# Nanobody variants against a Xanthomonas NTF2 family protein

The target is a nuclear transport factor 2 family protein from Xanthomonas, or possibly one domain of it: MNEKKDAERLMSELLEFAKKMLAQHGEFHPFGAYLSSSEEIVQVGVEGGSAREKVARIEASFRDLAARGGVRVFGIATNIDLAAGDGRVADAIQVFLEHRDGYCADVFFRYELDEGLTILETSAQQGDRRLFALSH

The site combines helical residues, including K4, K5, E8, M11, L15 and K19, with strand residues, including Y103, V107, F109, I119 and T122. It offers a largely nonpolar surface with charged side chains alongside.

The binder is a nanobody with this starting sequence: QGQLVESGGGLVQPGGSLRLSCADAGSMSSTFSMGWYRQAPGKERELVARIFFLGSTDYADFVKGRFTISRDNAKSTLYLQMNSLKPEDTAMYYCAKKTFDSTGSGYDYWGQGTRVTVSA

Modelled complex:
Amino acid sequence: MNEKKDAERLMSELLEFAKKMLAQHGEFHPFGAYLSSSEEIVQVGVEGGSAREKVARIEASFRDLAARGGVRVFGIATNIDLAAGDGRVADAIQVFLEHRDGYCADVFFRYELDEGLTILETSAQQGDRRLFALSH
Amino acid sequence: QGQLVESGGGLVQPGGSLRLSCADAGSMSSTFSMGWYRQAPGKERELVARIFFLGSTDYADFVKGRFTISRDNAKSTLYLQMNSLKPEDTAMYYCAKKTFDSTGSGYDYWGQGTRVTVSA
Repeated sequence: MNEKKDAERLMSELLEFAKKMLAQHGEFHPFGAYLSSSEEIVQVGVEGGSAREKVARIEASFRDLAARGGVRVFGIATNIDLAAGDGRVADAIQVFLEHRDGYCADVFFRYELDEGLTILETSAQQGDRRLFALSH
Repeated sequence: QGQLVESGGGLVQPGGSLRLSCADAGSMSSTFSMGWYRQAPGKERELVARIFFLGSTDYADFVKGRFTISRDNAKSTLYLQMNSLKPEDTAMYYCAKKTFDSTGSGYDYWGQGTRVTVSA
């Protein structure tokens, strides 16, 4: 099944860029990428606005791209606060992944930024599809 | 410290089966990929199979559907089911793990290996 292989390839690209930004700047702003049907990975960013507003604009752009065809999987990376197992709030990289053929997940990479970036706990959960058109 | 312990190796006749296990003392939640490698005497270590965090898999061409990699996250254990074994499968089999924390292309941890011998 190529859906997960596509998703893992794109996730790795998003994660590596997010890690680079965190290591160099201590933060990163929401950004997206997609894997085309021709095996190309294209990164997408937006300027201005809050993190929520940036994500909304990336999602709108991705819906337009999905309608045109030629995309296998979308990904969106955000820097979030995540509840830790002990009730504390921890920093995490969230990667949303949506494949044209149905696979959809949110992957969370908890991290610490202390004299360097460390990726700690990682988890995944079923995502809510919202980029590719629903079929009938 | 990440510790990987392989088991399940042994002596088997051609056409037989073995199941290798790799117990991971660390957390599967930090694991980008885990894989099985093998090394026959006088040969280079080569990939047999690997499995990634989201469940996709890679197999070496020589496997040709005979082996199946799987992972049980609850037991923190990686498996290699080996069917239709051939004498050329004789080798030391190693488990390897790469974490999401890794910045390089190589594996972070290797086990000590378990020996598989396939002979008539």

Its CDR2 loop meets target K4, K5 and E8, CDR3 sets F100 between helix and strands, and CDR1 reaches target T122. Numbering is sequential along each chain and follows no antibody scheme. Every step mutates the current lead, the best binder so far, and is compared with it. All structures and outcomes here are computed predictions, not laboratory measurements.

## CDR1 and CDR2 near target E8

Step 1. Does S30N/F52G make the starting nanobody a weaker binder?

Result: No, it is predicted to be stronger, and it becomes the current lead. N30 lies loosely beside target I119, L120 and T122. Removing the ring at 52 gives up packing on target E8, but binder F53 and S56 gain backbone hydrogen bonds to that glutamate, while backbone bonds to target K4 and K5 disappear. Glycine may let CDR2 settle around E8, though neither mutation is tested alone.

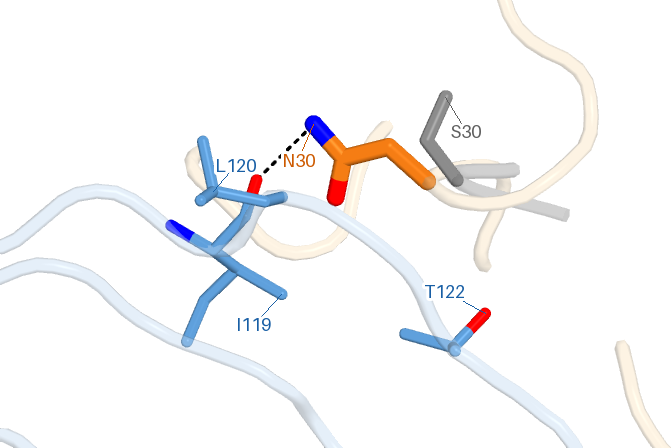
S30N, with the old side chain gray, the new one orange, and target I119, L120 and T122 blue. Each close-up shows one of several predicted models, with close polar atoms joined by dashes; a bond that most other predictions lack is treated as absent in the text.

Step 2. What is S33Y likely to do to binding?

Result: It is predicted to enhance it, and Y33 is carried forward. The CDR1 serine has no stable target contact, and the tyrosine only grazes target E8, while binder F53 stops packing against target M11. These contacts do not explain the gain.

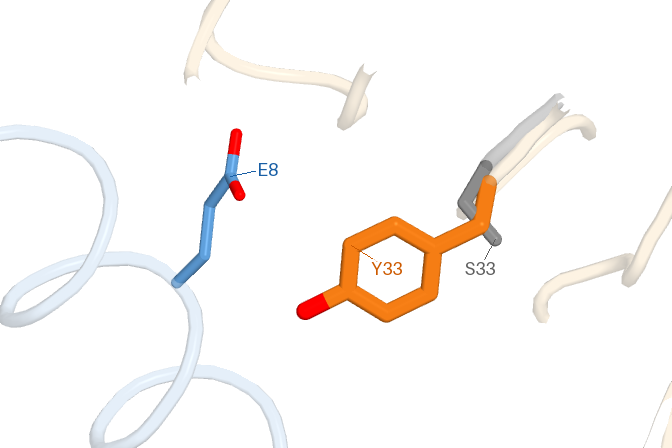
S33Y beside target E8.

Step 3. How would you rate Y33G/G52A as a change to binding?

Result: Very harmful, by the prediction, so the lead stands. A52 rests against target E8, but binder F53 loses its backbone hydrogen bond there, and binder F32 comes away from target M11 and S12. The tyrosine may support the loops, or the added methyl may displace them.

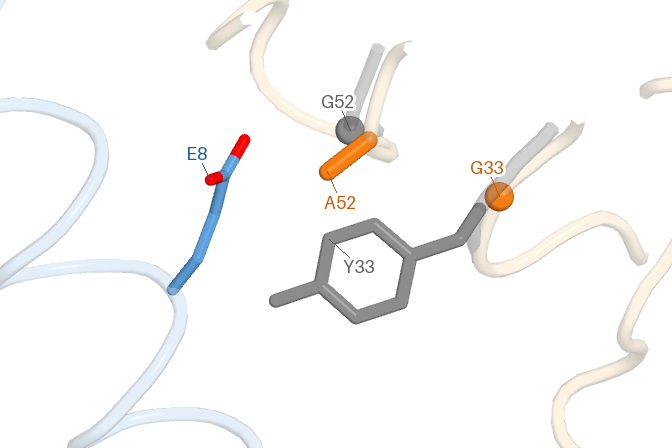
G52A and Y33G near target E8.

## CDR2 and CDR3 across helix and strands

Step 4. Suppose you could order L54F/D101N/T103Y. Would it bind better or worse than the current lead?

Result: Better; predicted binding improves, and all three mutations are kept. Leucine 54 touches target A7, E8, M11 and Y103. Phenylalanine also reaches target K4, L97, A105 and V107, plausibly filling the space between helix and strands more fully. N101 keeps the hydrogen bond to the backbone of target I119, and the binder's new Y103 lies against target K19. Binder S29 loses its bonding to target T122.

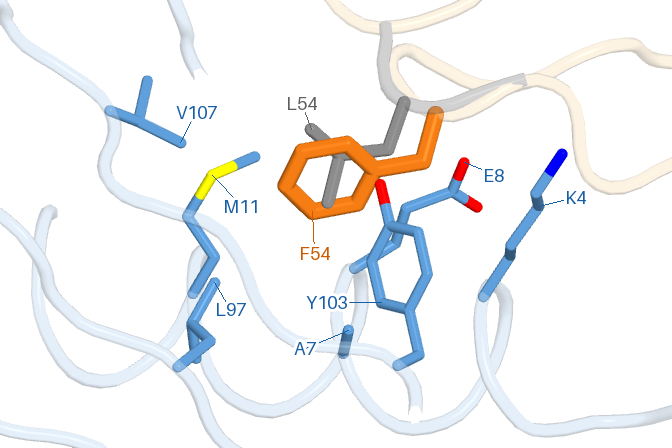
L54F among target K4, A7, E8, M11, L97, Y103 and V107.

Step 5. Does the reversion Y103T weaken the binder?

Result: No, predicted binding is about the same, and the lead keeps tyrosine. Threonine gives up the contact with target K19 at no evident cost. The gain in step 4 therefore probably comes from L54F, D101N or both.

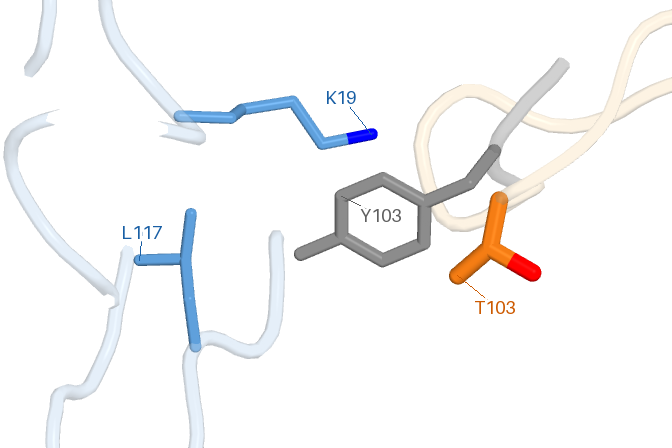
Binder Y103T near target K19 and L117.

Step 6. What is F54W likely to do to binding?

Result: It is expected to diminish it, so F54 stays. Tryptophan adds a hydrogen bond to target Y103 but loses contact with target A105, and binder S56 loses its backbone bond to target E8. The larger ring may fit less well and nudge the loop aside.

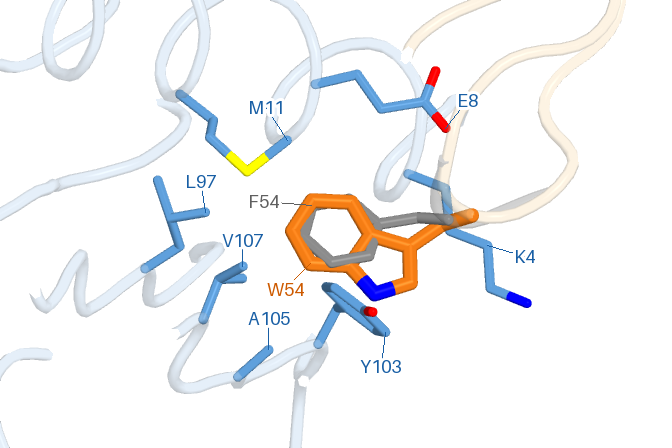
F54W among target K4, E8, M11, L97, Y103, A105 and V107.

Step 7. How would you rate S102N?

Result: Most likely neutral for predicted binding, and the lead is unchanged. Either residue at this CDR3 position bonds to target K19 through its backbone, which probably explains why the swap matters so little.

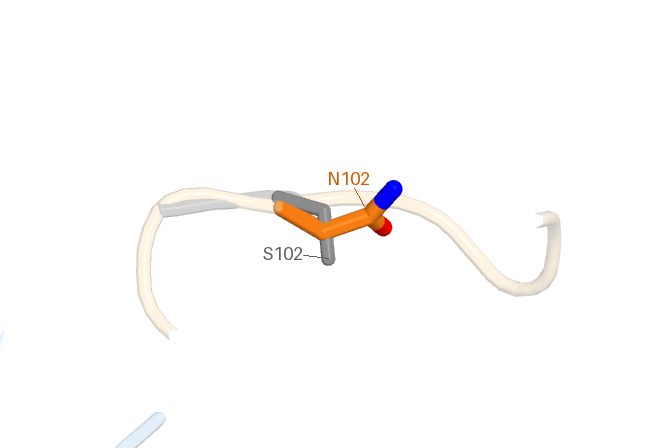
S102N, with no target residue near enough to be drawn.

## Loop positions facing target M11 and K5

Step 8. If you ordered F53L, would it bind better or worse than the current lead?

Result: Much worse; predicted binding drops sharply, and F53 stays. The phenylalanine spans target M11, V107, T122 and A124, whereas leucine reaches only M11 of these and keeps the backbone bond to target E8. Binder F54 also leaves target A105. Hydrophobicity alone seems insufficient without the reach to meet the strands.

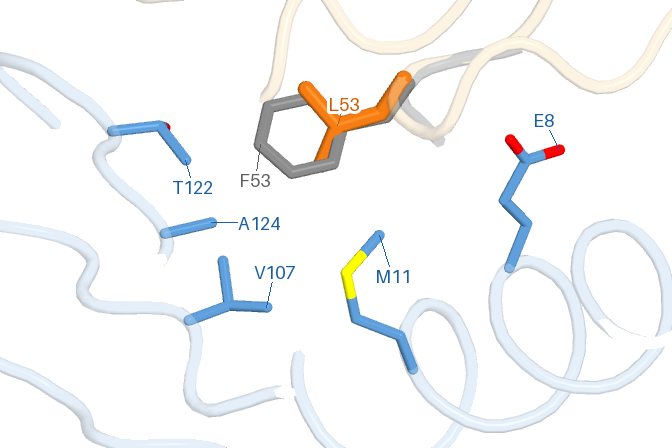
F53L with target E8, M11, V107, T122 and A124.

Step 9. Does F32T/F53W/G104H make this a weaker binder?

Result: Yes, far weaker in the prediction, and it is set aside. In the lead, F32 covers target E8, M11 and S12, F53 bridges helix and strands, and G104 sits close to target E16. The variant cannot be placed reliably on the target, so its contacts are unknown and no single mutation takes the blame.

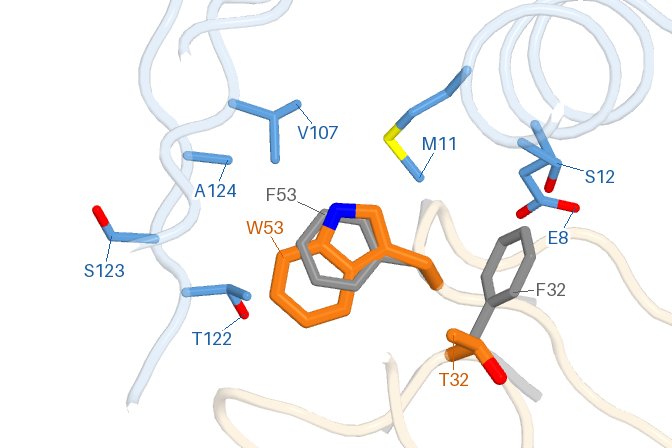
F53W and F32T with target E8, M11, S12, V107, T122, S123 and A124.

Step 10. What is F32T/F53V/F100D likely to do to binding?

Result: It is predicted to diminish it greatly, and the lead stands. No dependable binding arrangement emerges. Three aromatic rings go at once, including F100, which nestles against target M11, L15, F109, I119 and T122. A charged aspartate should suit that mostly nonpolar patch poorly, but its share of the loss is unknown.

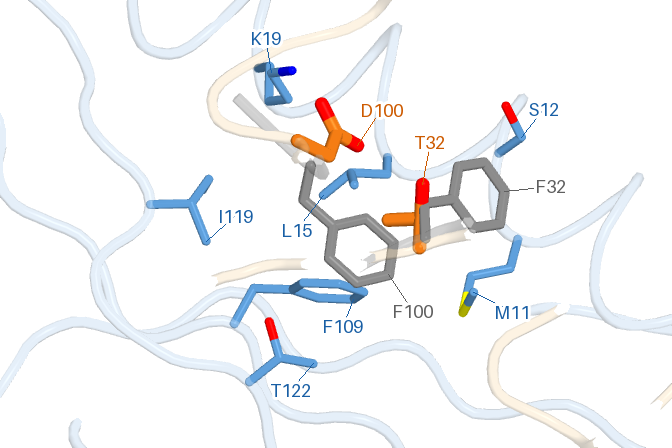
F100D and F32T laid onto the earlier design's pose, with target M11, S12, L15, K19, F109, I119 and T122.

Step 11. How would you rate S29N/F53L/T57Y?

Result: Very harmful to predicted binding, so none is kept. N29 makes a backbone hydrogen bond to target T122, and Y57, like the threonine before it, only skims target K5. L53 again loses target V107, T122 and A124. Step 8 suggests that F53L is enough to account for the drop.

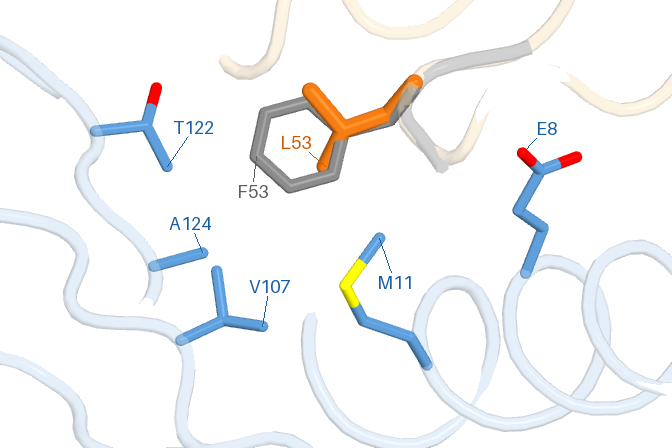
F53L in this variant, with target E8, M11, V107, T122 and A124.

Step 12. You are considering F32N/Y33K/D58Y. Would it bind better or worse than the current lead?

Result: Far worse, as computed, and the lead is retained. D58Y removes the carboxylate that forms a salt bridge with target K5, while the CDR1 mutations replace aromatic rings near target E8 with a polar and a charged side chain. Any of these could matter, and the variant's placement is too uncertain to separate them.

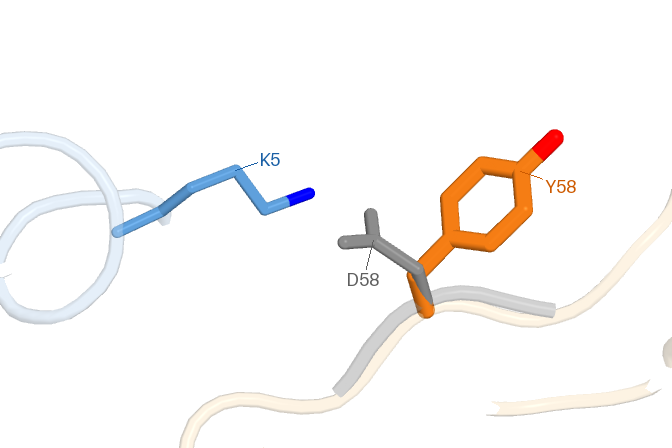
D58Y laid onto the earlier design's pose, beside target K5.

Step 13. Does F53Q weaken the binder?

Result: Yes, predicted binding is far weaker, and F53 remains. Like leucine, glutamine holds on to target E8 and M11 but loses target V107, T122 and A124. Binder S29 regains backbone bonding to target T122 without making up the difference. Polar and nonpolar replacements fare alike, which points to the missing ring.

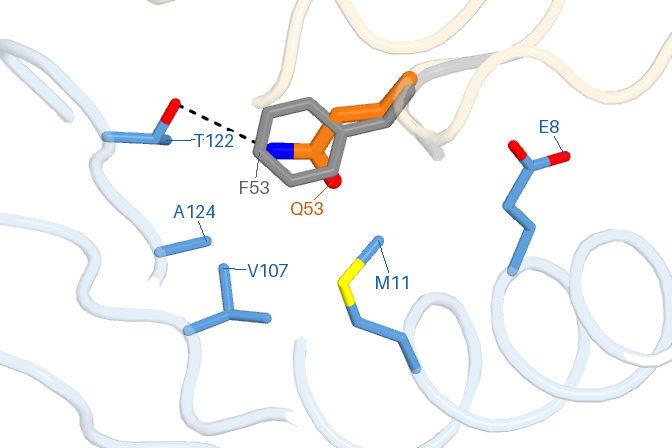
F53Q with target E8, M11, V107, T122 and A124.

Step 14. What is F32L likely to do to binding?

Result: It is predicted to enhance it, and L32 joins the current lead. Phenylalanine presses against target E8, M11 and S12, while leucine only brushes them. The smaller side chain might ease crowding, but the contacts alone do not explain the improvement.

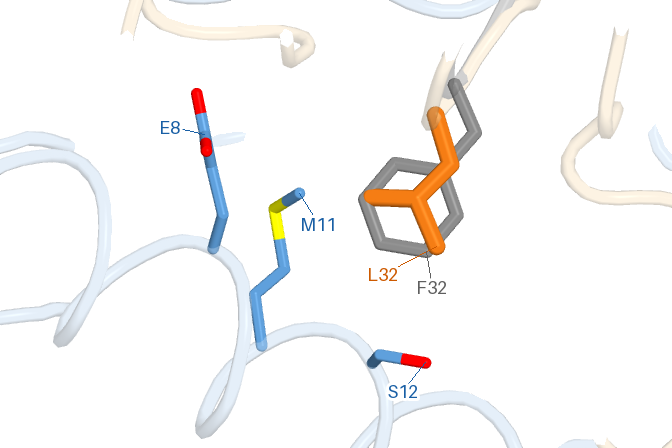
F32L beside target E8, M11 and S12.

## The rim and centre of the site

Step 15. How would you rate N30D?

Result: Harmful, according to the prediction, so N30 stays. In the current lead, this CDR1 asparagine hydrogen bonds to target T122 and the backbone of target I119. Aspartate makes no lasting contact. It has a similar shape but lacks the amide's hydrogen bond donor, a likely reason for the loss.

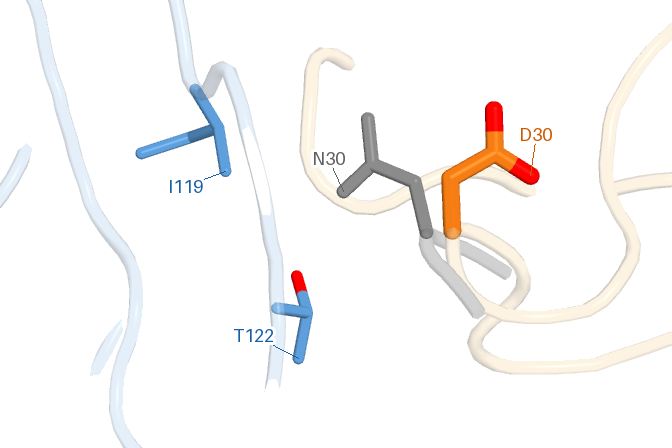
N30D near target I119 and T122.

Step 16. Suppose you order F54R/F100L. Would it bind better or worse than the current lead?

Result: Much worse; computed binding falls steeply, and the lead stands. Both phenylalanines occupy largely nonpolar patches that share target M11. Arginine would bring charge into one and leucine might underfill the other, but the variant yields no trustworthy complex in which to check either idea.

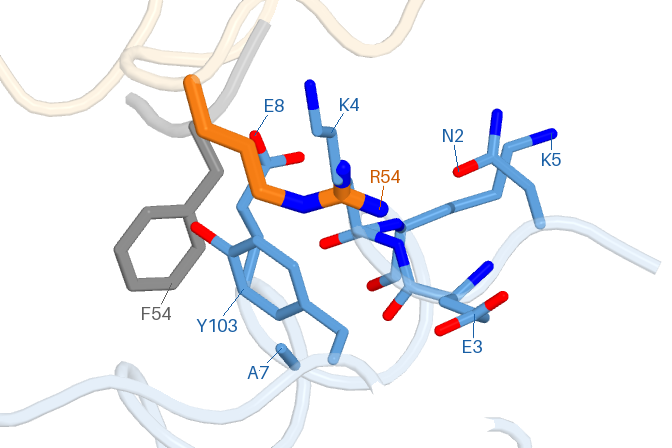
F54R laid onto the earlier design's pose, with target N2, E3, K4, K5, A7, E8 and Y103.

Step 17. Does G52Y/G104A make this a weaker binder?

Result: Yes, it is predicted to be far weaker, and both glycines stay. G52 lies just within reach of target E8, and the backbone of G104 now bonds to target E16. Side chains could crowd either spot, although the starting design does accommodate F52. With the variant's position unresolved, the cause remains open.

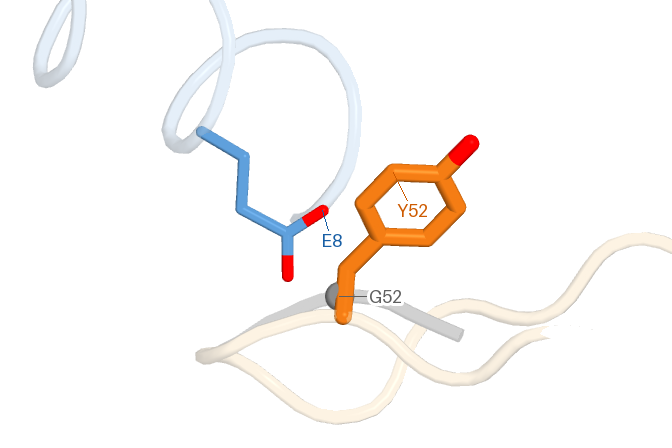
G52Y beside target E8.

Step 18. What is F53W/G104M likely to do to binding?

Result: It is expected to diminish it greatly, so neither is kept. Tryptophan still meets target M11 and T122 but misses target V107 and A124, and M104 loses the backbone bond to target E16. New bonds from binder N30 to the backbone of target L120 and T122 do not compensate. Either mutation could be responsible.

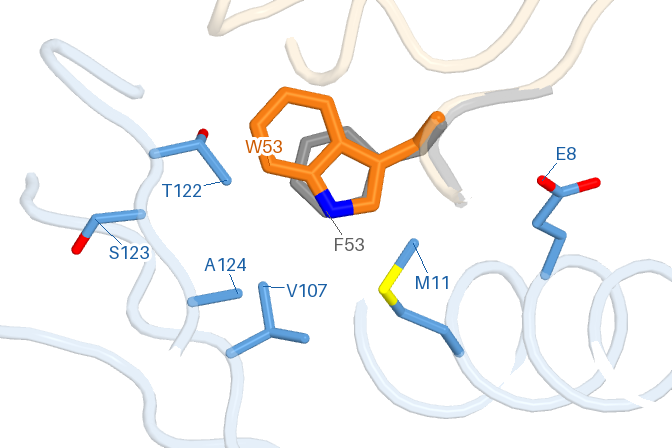
F53W with target E8, M11, V107, T122, S123 and A124.

## The whole interface

The best design is the lead from step 14, carrying S30N/F32L/S33Y/F52G/L54F/D101N/T103Y. It is predicted to bind far better than the start, and its interface is modelled with confidence.

Its sequence is: QGQLVESGGGLVQPGGSLRLSCADAGSMSNTLYMGWYRQAPGKERELVARIGFFGSTDYADFVKGRFTISRDNAKSTLYLQMNSLKPEDTAMYYCAKKTFNSYGSGYDYWGQGTRVTVSA

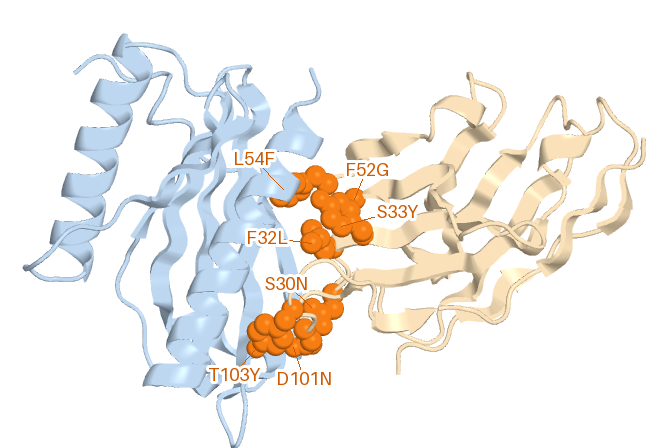
The final complex, with the target pale blue, the binder pale orange, and side chains that differ from the start as orange spheres.

The predictions favor a binder with phenylalanines at 53, 54 and 100, gathered around target M11 and reaching onto the strands. The evidence is firmest at 53, where leucine and glutamine each cost a great deal. At 54, phenylalanine outranks tryptophan. Support for F100 comes from its contacts and from combined mutations only.

Around this core, they favor a CDR2 backbone that hydrogen bonds to target E8, and an amide at binder 30 for target I119 and T122. Binder D58 pairs with target K5, and CDR3 bonds to target E16, K19 and I119, though the separate worth of these bonds is untested. In CDR1, leucine is preferred to phenylalanine at 32 and tyrosine to serine at 33. Binder positions 102 and 103 tolerate the swaps tried.

The predictions argue against replacing the core rings, adding bulk at 54 or placing aspartate at 30. More tentatively, since the evidence comes from combined mutations, they favor keeping glycine at binder 52 and 104 and avoiding polar residues at 32.